The target was a SnoaL-like domain-containing protein.

Target sequence: MSPFDGVSPEQFIADFMTSFTDEIVRGEEDPGPIVDRYYTPDMIQIADGVRIDRDKLIAHIRPVRKNLTHYRLEVHEALASGNRIAARFTLHGQMRKKAVATEVHFFGELAADGRMSRAHQLTRALPTGQGGQGGQPAPGKEEA

Starting nanobody, numbered sequentially along the chain: EVQLVESGGGLVQAGGSLRLSCVASGITSKYSILAWYRQPPGNERDWVATIRGRYTYYADSVKGRFTVSRDNAKNTLYLQMNSLEPEDTATYYCWDYSNKIWGQGTLVTVSS

Modelled complex:
């Protein structure tokens, strides 16, 4: 039985990631409280082989807030079992005037209170139009 | 600056119902994650329920008996407690994950 009964896994991941990205990009609040609403204090994310704890996630949020505009999240598929969720989604947007699209393969574990405690993700940059500046968001953290 | 004030506690017989309220002042974020905790006499605070947006989460011991909800226009968090048992006796606190503040608590006593 899915812990997300009444809401599809696709809708849950869309709500979670969109809400988190909105707070990062559109808000002016300090990143710490934002992270604490979505992740447990002892969170660990492995993103493209890089271990990211709470402090590192907070540090990565600041460049995203500064540079990401016109973003859209497109969820392709998701599955859930117990407190775990897996999803494939693409973040479309613009970083420093350059169009970016990053496909994310995501595995997450939720704490009982609905915050993310563990995550693993792999990312793949997708072909986009060319801007004046190159660069992708930090590996494995693009959608956060 | 930010305060949480619980109310609605009291003495109730086993099998009864009670509704707790937590009014927040000085904060209003649609992204706020709010929770109820409880502290039985002589014990640590235990998590009871959490709400984020439309998503609610419950400790196994209260699932099916308690319902958390919120009214964002009134900045109020609710806990509807049904089928109360003596083991539910505790001081109930609301918690704001963003501001990391507790309310003062409201005592619930469930008698046999």
């Amino acid at each position: 039985m899915s812990p997300f009964d009444g809401v599809s896994p696709e809708q849950f991941i869309a709500d979670f990631m969109t809400s988190f990205t909105d707070e990062i990009v559109r808000g002016e609040e300090d990143p710490g409280p934002i992270v604490d609403r979505y992740y447990t204090p002892d969170m660990i994310q492995i993103a493209d082989g890089v271990r990211i704890d709470r402090d590192k996630l907070i540090a990565h949020i600041r460049p995203v807030r500064k540079n990401l505009t016109h973003y859209r999240l497109e969820v392709h598929e998701a599955l859930a079992s117990g407190n775990r969720i897996a999803a494939r989604f693409t973040l479309h947007g613009q970083m420093r005037k350059k169009a970016v699209a990053t496909e994310v393969h995501f595995f997450g574990e939720l704490a009982a209170d609905g915050r993310m405690s563990r995550a693993h993700q792999l990312t793949r940059a997708l072909p986009t139009g060319q801007g004046g500046q190159g660069g992708q968001p930090a590996p494995g953290k693009e959608e956060a | 600056e930010v305060q949480l004030v619980e109310s609605g506690g009291g003495l109730v017989q086993a099998g009864g119902s009670l509704r707790l309220s937590c009014v927040a002042s000085g904060i209003t974020s649609k992204y706020s994650i709010l929770a109820w905790y409880r502290q039985p006499p002589g014990n640590e605070r235990d998590w009871v329920a959490t709400i984020r947006g439309r998503y609610t989460y419950y400790a196994d011991s209260v699932k099916g008996r308690f319902t958390v909800s919120r009214d964002n226009a009134k900045n109020t968090l609710y806990l509807q407690m049904n089928s109360l048992e003596p083991e539910d006796t505790a001081t109930y606190y609301c918690w704001d994950y963003s501001n990391k503040i507790w309310g003062q608590g409201t005592l619930v006593t469930v008698s046999s």

All structures and binding effects described here were computed, not measured.

## Mutant 1: I33A

Binder Ile33, in CDR1, lay against target Arg37 and Arg115. Compared with the starting design, the binder carrying I33A showed a large predicted gain in affinity and became the baseline. Ala33 touched only Arg37, but binder Tyr31 gained a backbone hydrogen bond to Arg37, binder Arg52 reached target Tyr38, and binder Lys63 met target Met1. The smaller side chain probably let the surfaces settle closer together.

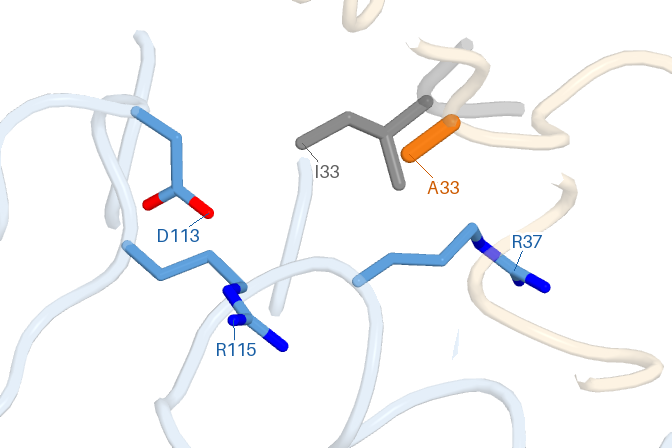
I33A, with the old side chain in gray, the new one in orange, and target Arg37, Asp113 and Arg115 in blue. Each close-up shows one of several predicted models, with close polar atoms joined by dashes; the text counts only contacts that most of the models share.

## Mutant 2: Y31F

Binder Tyr31, in CDR1, touched target Glu23 and made a backbone hydrogen bond to Arg37. The Y31F mutant was expected to bind far less avidly than the baseline and was dropped. It could not be placed reliably on the target. Phenylalanine keeps both ring and backbone, so the old contacts did not explain the loss.

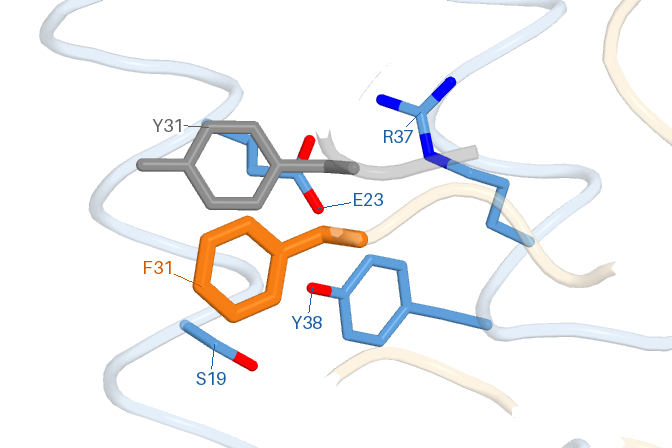
Y31F laid onto the baseline pose, with target Ser19, Glu23, Arg37 and Tyr38.

## Mutant 3: S98Q

Binder Ser98, in CDR3, rested against target Pro33 and hydrogen-bonded to its backbone and to Arg37. The S98Q change was predicted to hurt binding badly, so serine stayed. No dependable binding arrangement emerged. Glutamine can also form hydrogen bonds, but it was probably too long for this close approach.

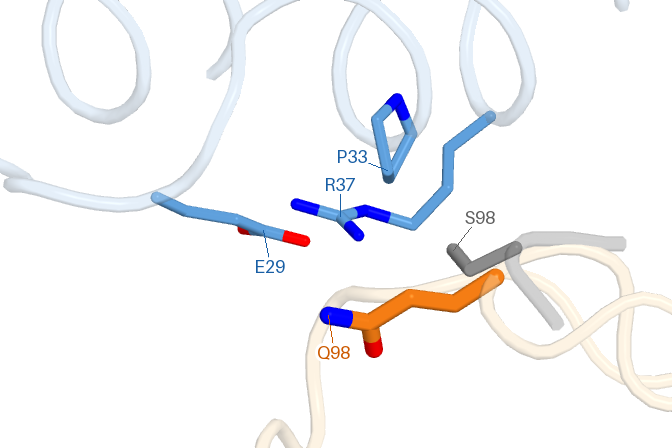
S98Q laid onto the baseline pose, with target Glu29, Pro33 and Arg37.

## Mutant 4: Y31F+R52Q+Y57L

Binder Tyr31 contacted target Glu23 and Arg37. In CDR2, binder Arg52 lay against target Phe16, Arg37 and Tyr38 and hydrogen-bonded to the backbones of Arg37 and Gly114, while binder Tyr57 covered target Pro3, Asp113 and Gly114.

Y31F+R52Q+Y57L rendered the binder far less potent in the prediction and was discarded. Its placement was uncertain. Glutamine lacks arginine's reach and leucine lacks a flat ring, but Y31F alone had fared similarly, so their effects could not be judged.

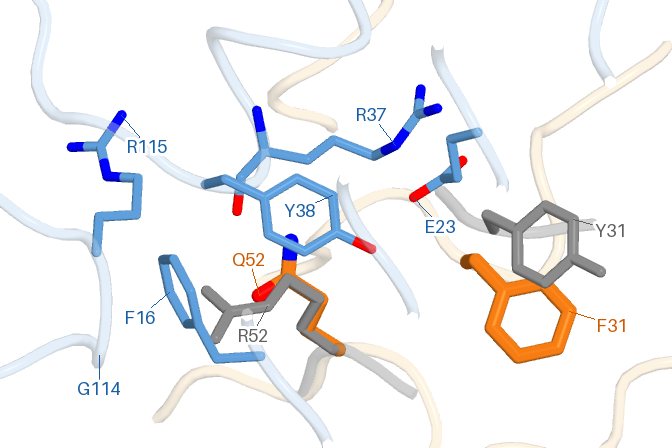
Y31F+R52Q laid onto the baseline pose, with target Phe16, Glu23, Arg37, Tyr38, Gly114 and Arg115.

## Mutant 5: Y31R+Y57T+Y97F

Binder Tyr31 met target Glu23 and Arg37, and binder Tyr57 met target Pro3, Asp113 and Gly114. Binder Tyr97, in CDR3, hydrogen-bonded to target Asp113 and leaned on Arg115.

Under Y31R+Y57T+Y97F, modelled binding was much worse, and the baseline stood. The complex had no well-defined arrangement. Losing the ring at 57 or the hydroxyl at 97 could have mattered, but the mutations were not separated.

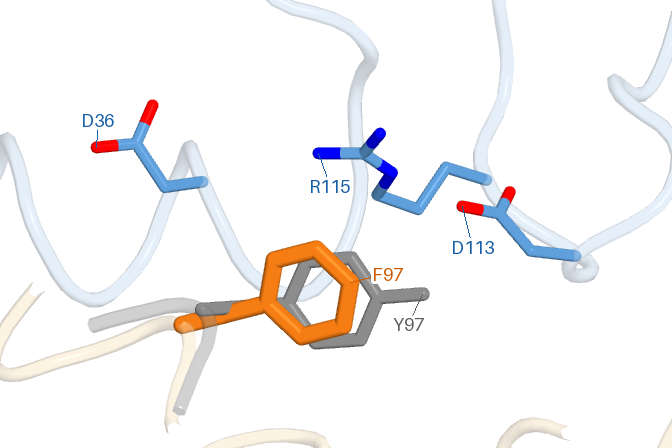
Y97F laid onto the baseline pose, with target Asp36, Asp113 and Arg115.

## Mutant 6: Y55F+Y57K+S98G

Binder Tyr55, in CDR2, lay against target Val7, Phe12 and Asp15 and hydrogen-bonded to Asp15. Binder Tyr57 covered target Pro3, Asp113 and Gly114, and binder Ser98 bonded to target Pro33 and Arg37.

This variant's predicted engagement with the target faded, and it was not kept. The binder shifted, and none of the new residues held a consistent contact. Binder Tyr31 also lost its bond to target Arg37, and binder Lys63 left target Met1. Removing two hydrogen-bonding hydroxyls and a ring together probably loosened several anchors.

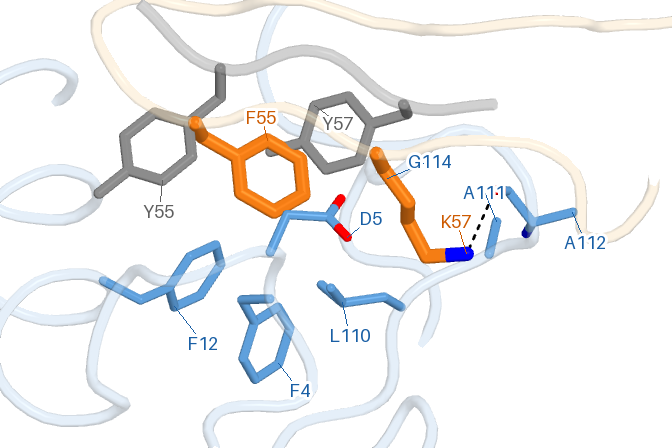
Y55F+Y57K, with target Phe4, Asp5, Phe12, Leu110, Ala111, Ala112 and Gly114.

## Mutant 7: Y55I

Binder Tyr55 combined nonpolar contact at target Val7 and Phe12 with a hydrogen bond to Asp15. Relative to the baseline, the binder carrying Y55I showed a large loss of predicted affinity and was set aside. Its position on the target was unresolved. Isoleucine offers neither ring nor hydroxyl, so hydrophobicity alone appeared insufficient here.

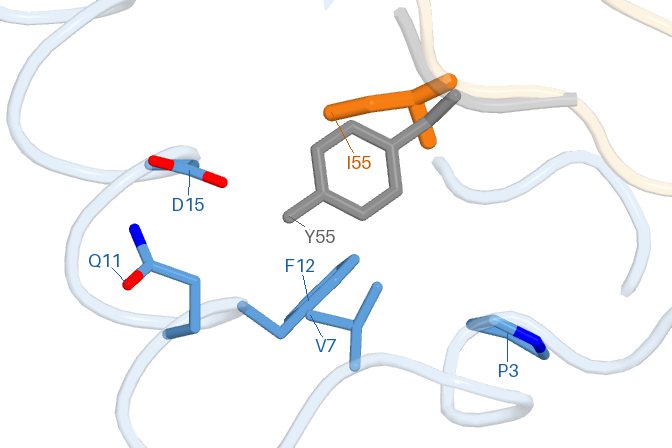
Y55I laid onto the baseline pose, with target Pro3, Val7, Gln11, Phe12 and Asp15.

## Mutant 8: S98K

Binder Ser98 bridged target Arg37 and the Pro33 backbone. The S98K mutant was expected to bind much less avidly than the baseline, which was retained. No trustworthy complex was obtained. As with glutamine, length was the likely problem, and lysine would also bring positive charge near Arg37.

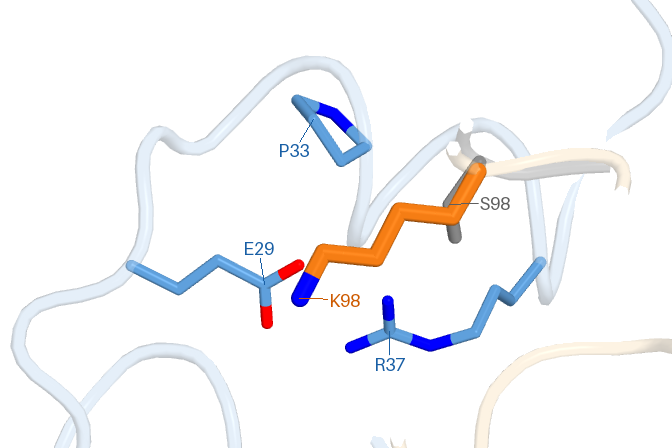
S98K laid onto the baseline pose, with target Glu29, Pro33 and Arg37.

## Mutant 9: R54K+Y57F+N99R

Binder Arg54, in CDR2, formed a salt bridge with target Asp15. Binder Tyr57 touched target Pro3, Asp113 and Gly114, while binder Asn99, in CDR3, had no consistent partner.

The R54K+Y57F+N99R change was predicted to help binding, and all three mutations entered the baseline. Lys54 kept the salt bridge, Phe57 added target Phe12 to its contacts, and Arg99 found no lasting partner. The extra aromatic contact or added positive charge near an acidic surface might have helped, but no single mutation could be credited.

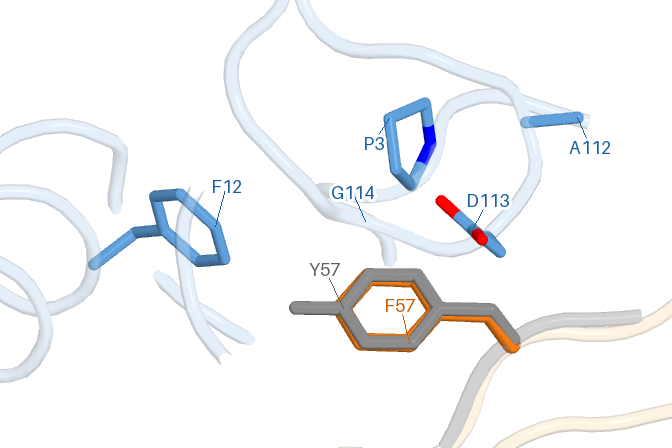
Y57F, with target Pro3, Phe12, Ala112, Asp113 and Gly114.

## Mutant 10: Y31R

Binder Tyr31 now touched target Ser19, Asp22 and Glu23, hydrogen-bonding to Asp22 and, through its backbone, to Arg37. Y31R left the binder's predicted potency about the same and was not adopted. Arg31 touched only Glu23. A positive charge beside acidic residues may have offset the lost contacts, or those contacts may have contributed little.

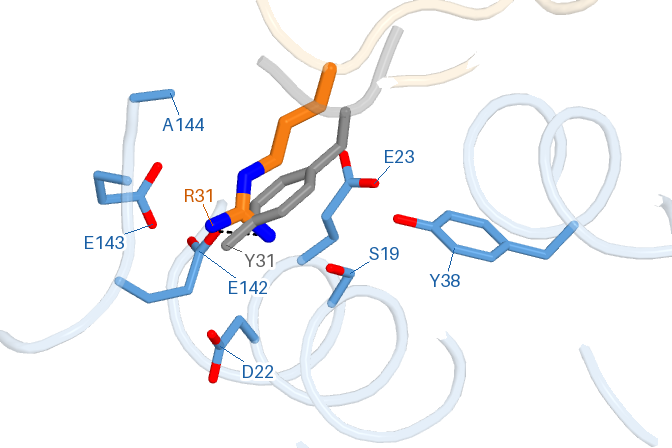
Y31R, with target Ser19, Asp22, Glu23, Tyr38, Glu142, Glu143 and Ala144.

## Mutant 11: T50N

Binder Thr50, in CDR2, only grazed target Asp113. Under T50N, computed binding was far worse, so threonine remained. The binder moved, with Asn50 hydrogen-bonding to target Glu23 and lying against Arg37. These new contacts belonged to a different arrangement, suggesting that asparagine fitted the original one poorly.

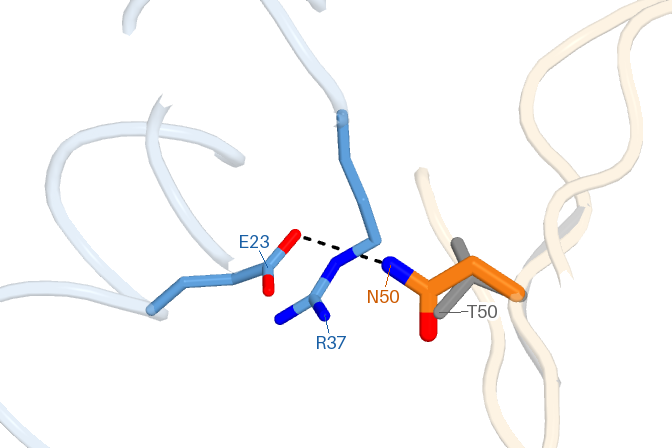
T50N, with the baseline binder laid onto the new pose, beside target Glu23 and Arg37.

## Mutant 12: A33Q

Binder Ala33 sat against target Arg37. The A33Q variant's modelled engagement faded sharply, and alanine was kept. Gln33 still touched Arg37, but binder Arg52 lost the contact with target Tyr38 that had appeared with I33A. Like isoleucine, glutamine was probably bulky enough to hold the surfaces apart.

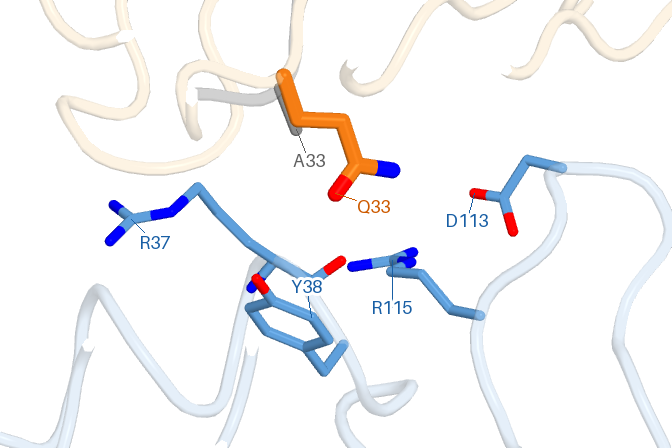
A33Q, with target Arg37, Tyr38, Asp113 and Arg115.

## Mutant 13: F57Y

Binder Phe57 lay against target Pro3, Phe12, Asp113 and Gly114. Compared with the baseline, the binder carrying F57Y showed essentially no change in predicted affinity, and Phe57 stayed. Tyr57 kept all these contacts except Phe12. Either ring seemed adequate, so the gain in mutant 9 probably owed more to R54K, N99R or both.

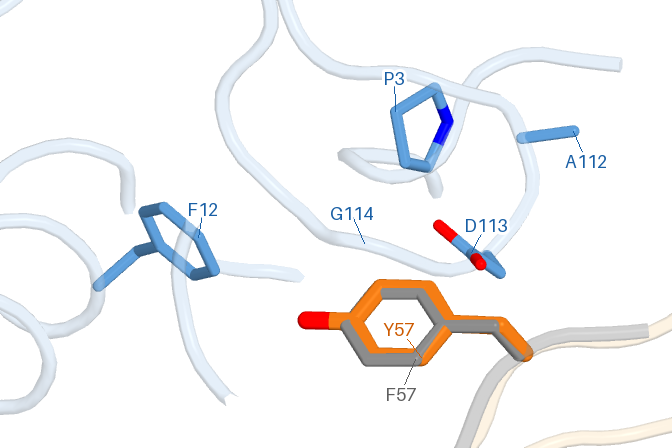
F57Y, with target Pro3, Phe12, Ala112, Asp113 and Gly114.

## Mutant 14: S29V

Binder Ser29, in CDR1, just brushed target Glu23. The S29V mutant was expected to bind more avidly and became the baseline. Val29 had no consistent target contact, and binder Tyr31 lost its contacts with target Ser19 and Glu23 and its backbone bond to Arg37. The contacts did not explain the gain, though branched valine may have altered the loop's preferred shape.

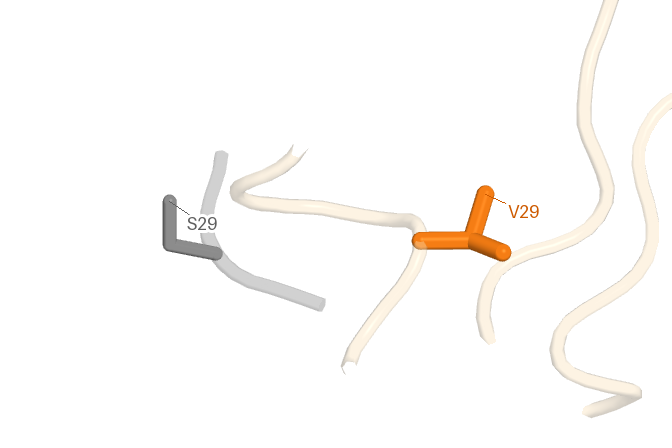
S29V, with the previous binder laid onto the new pose and no target residue close enough to draw.

## Mutant 15: T50E

Binder Thr50 made only marginal contact with target Asp113. The T50E change was predicted to hurt binding severely and was rejected. The binder could not be positioned with confidence. Glutamate would put negative charge near Asp113, but neutral asparagine had also fared badly, suggesting that threonine's compact shape mattered too.

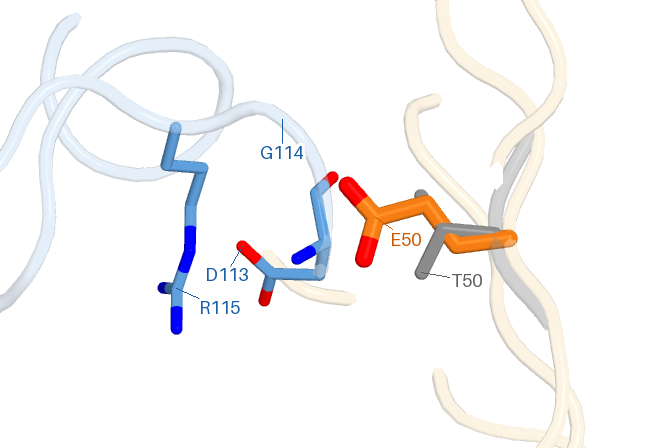
T50E laid onto the baseline pose, with target Asp113, Gly114 and Arg115.

## Mutant 16: F57L

The ring of binder Phe57 spanned target Pro3, Phe12, Asp113 and Gly114. F57L rendered the binder far less potent by computation, and the baseline was unchanged. No reliable binding mode was found. Since tyrosine had been tolerated, the site probably needed a broad, flat ring that leucine could not supply.

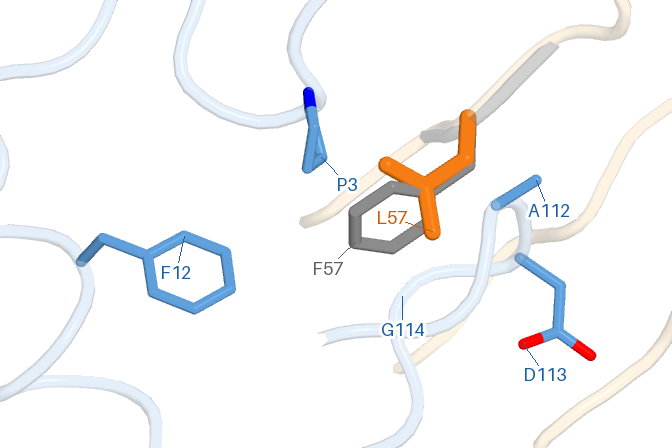
F57L laid onto the baseline pose, with target Pro3, Phe12, Ala112, Asp113 and Gly114.

## Final design

The best design was mutant 14, carrying S29V+I33A+R54K+Y57F+N99R. It was predicted to bind far better than the starting nanobody, with a confidently modelled interface.

Final sequence: EVQLVESGGGLVQAGGSLRLSCVASGITVKYSALAWYRQPPGNERDWVATIRGKYTFYADSVKGRFTVSRDNAKNTLYLQMNSLEPEDTATYYCWDYSRKIWGQGTLVTVSS

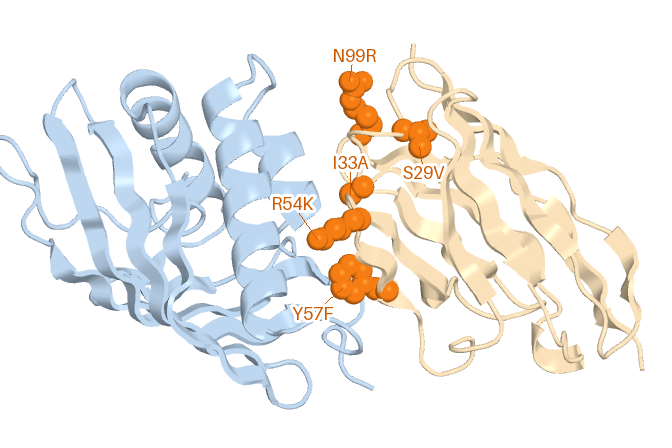
The final complex, with the target in pale blue, the binder in pale orange, and side chains differing from the start as orange spheres.

## What the target wanted

CDR2 carried much of the modelled interface. The predictions favored an aromatic ring, phenylalanine or tyrosine, at binder 57 over target Pro3, Asp113 and Gly114. They also favored tyrosine at binder 55 against target Val7, Phe12 and Asp15. Either lysine or arginine at binder 54 paired with Asp15. Binder Arg52 touched target Phe16 and Tyr38 and bonded to the Arg37 and Gly114 backbones, though it was never changed alone.

Beside target Arg37, the predictions favored small side chains: alanine at binder 33 and hydrogen-bonding serine at 98. Threonine was preferred at binder 50 despite its minimal contact, and valine at 29 for reasons that remained unclear.

Other binder residues completed the interface without being tested individually. Tyr97 met target Asp113 and Arg115, Trp47 met Ala112 and Asp113, and Lys63 met Met1. Binder Lys100 formed a salt bridge with target Asp36, although it also sat near the like charge of target Arg54.

The predictions argued against bulk at binder 33 or 98, aliphatic replacements for the rings at 55 and 57, and asparagine or glutamate at 50. At binder 31, they tolerated arginine but disfavored phenylalanine, each tested on a different baseline.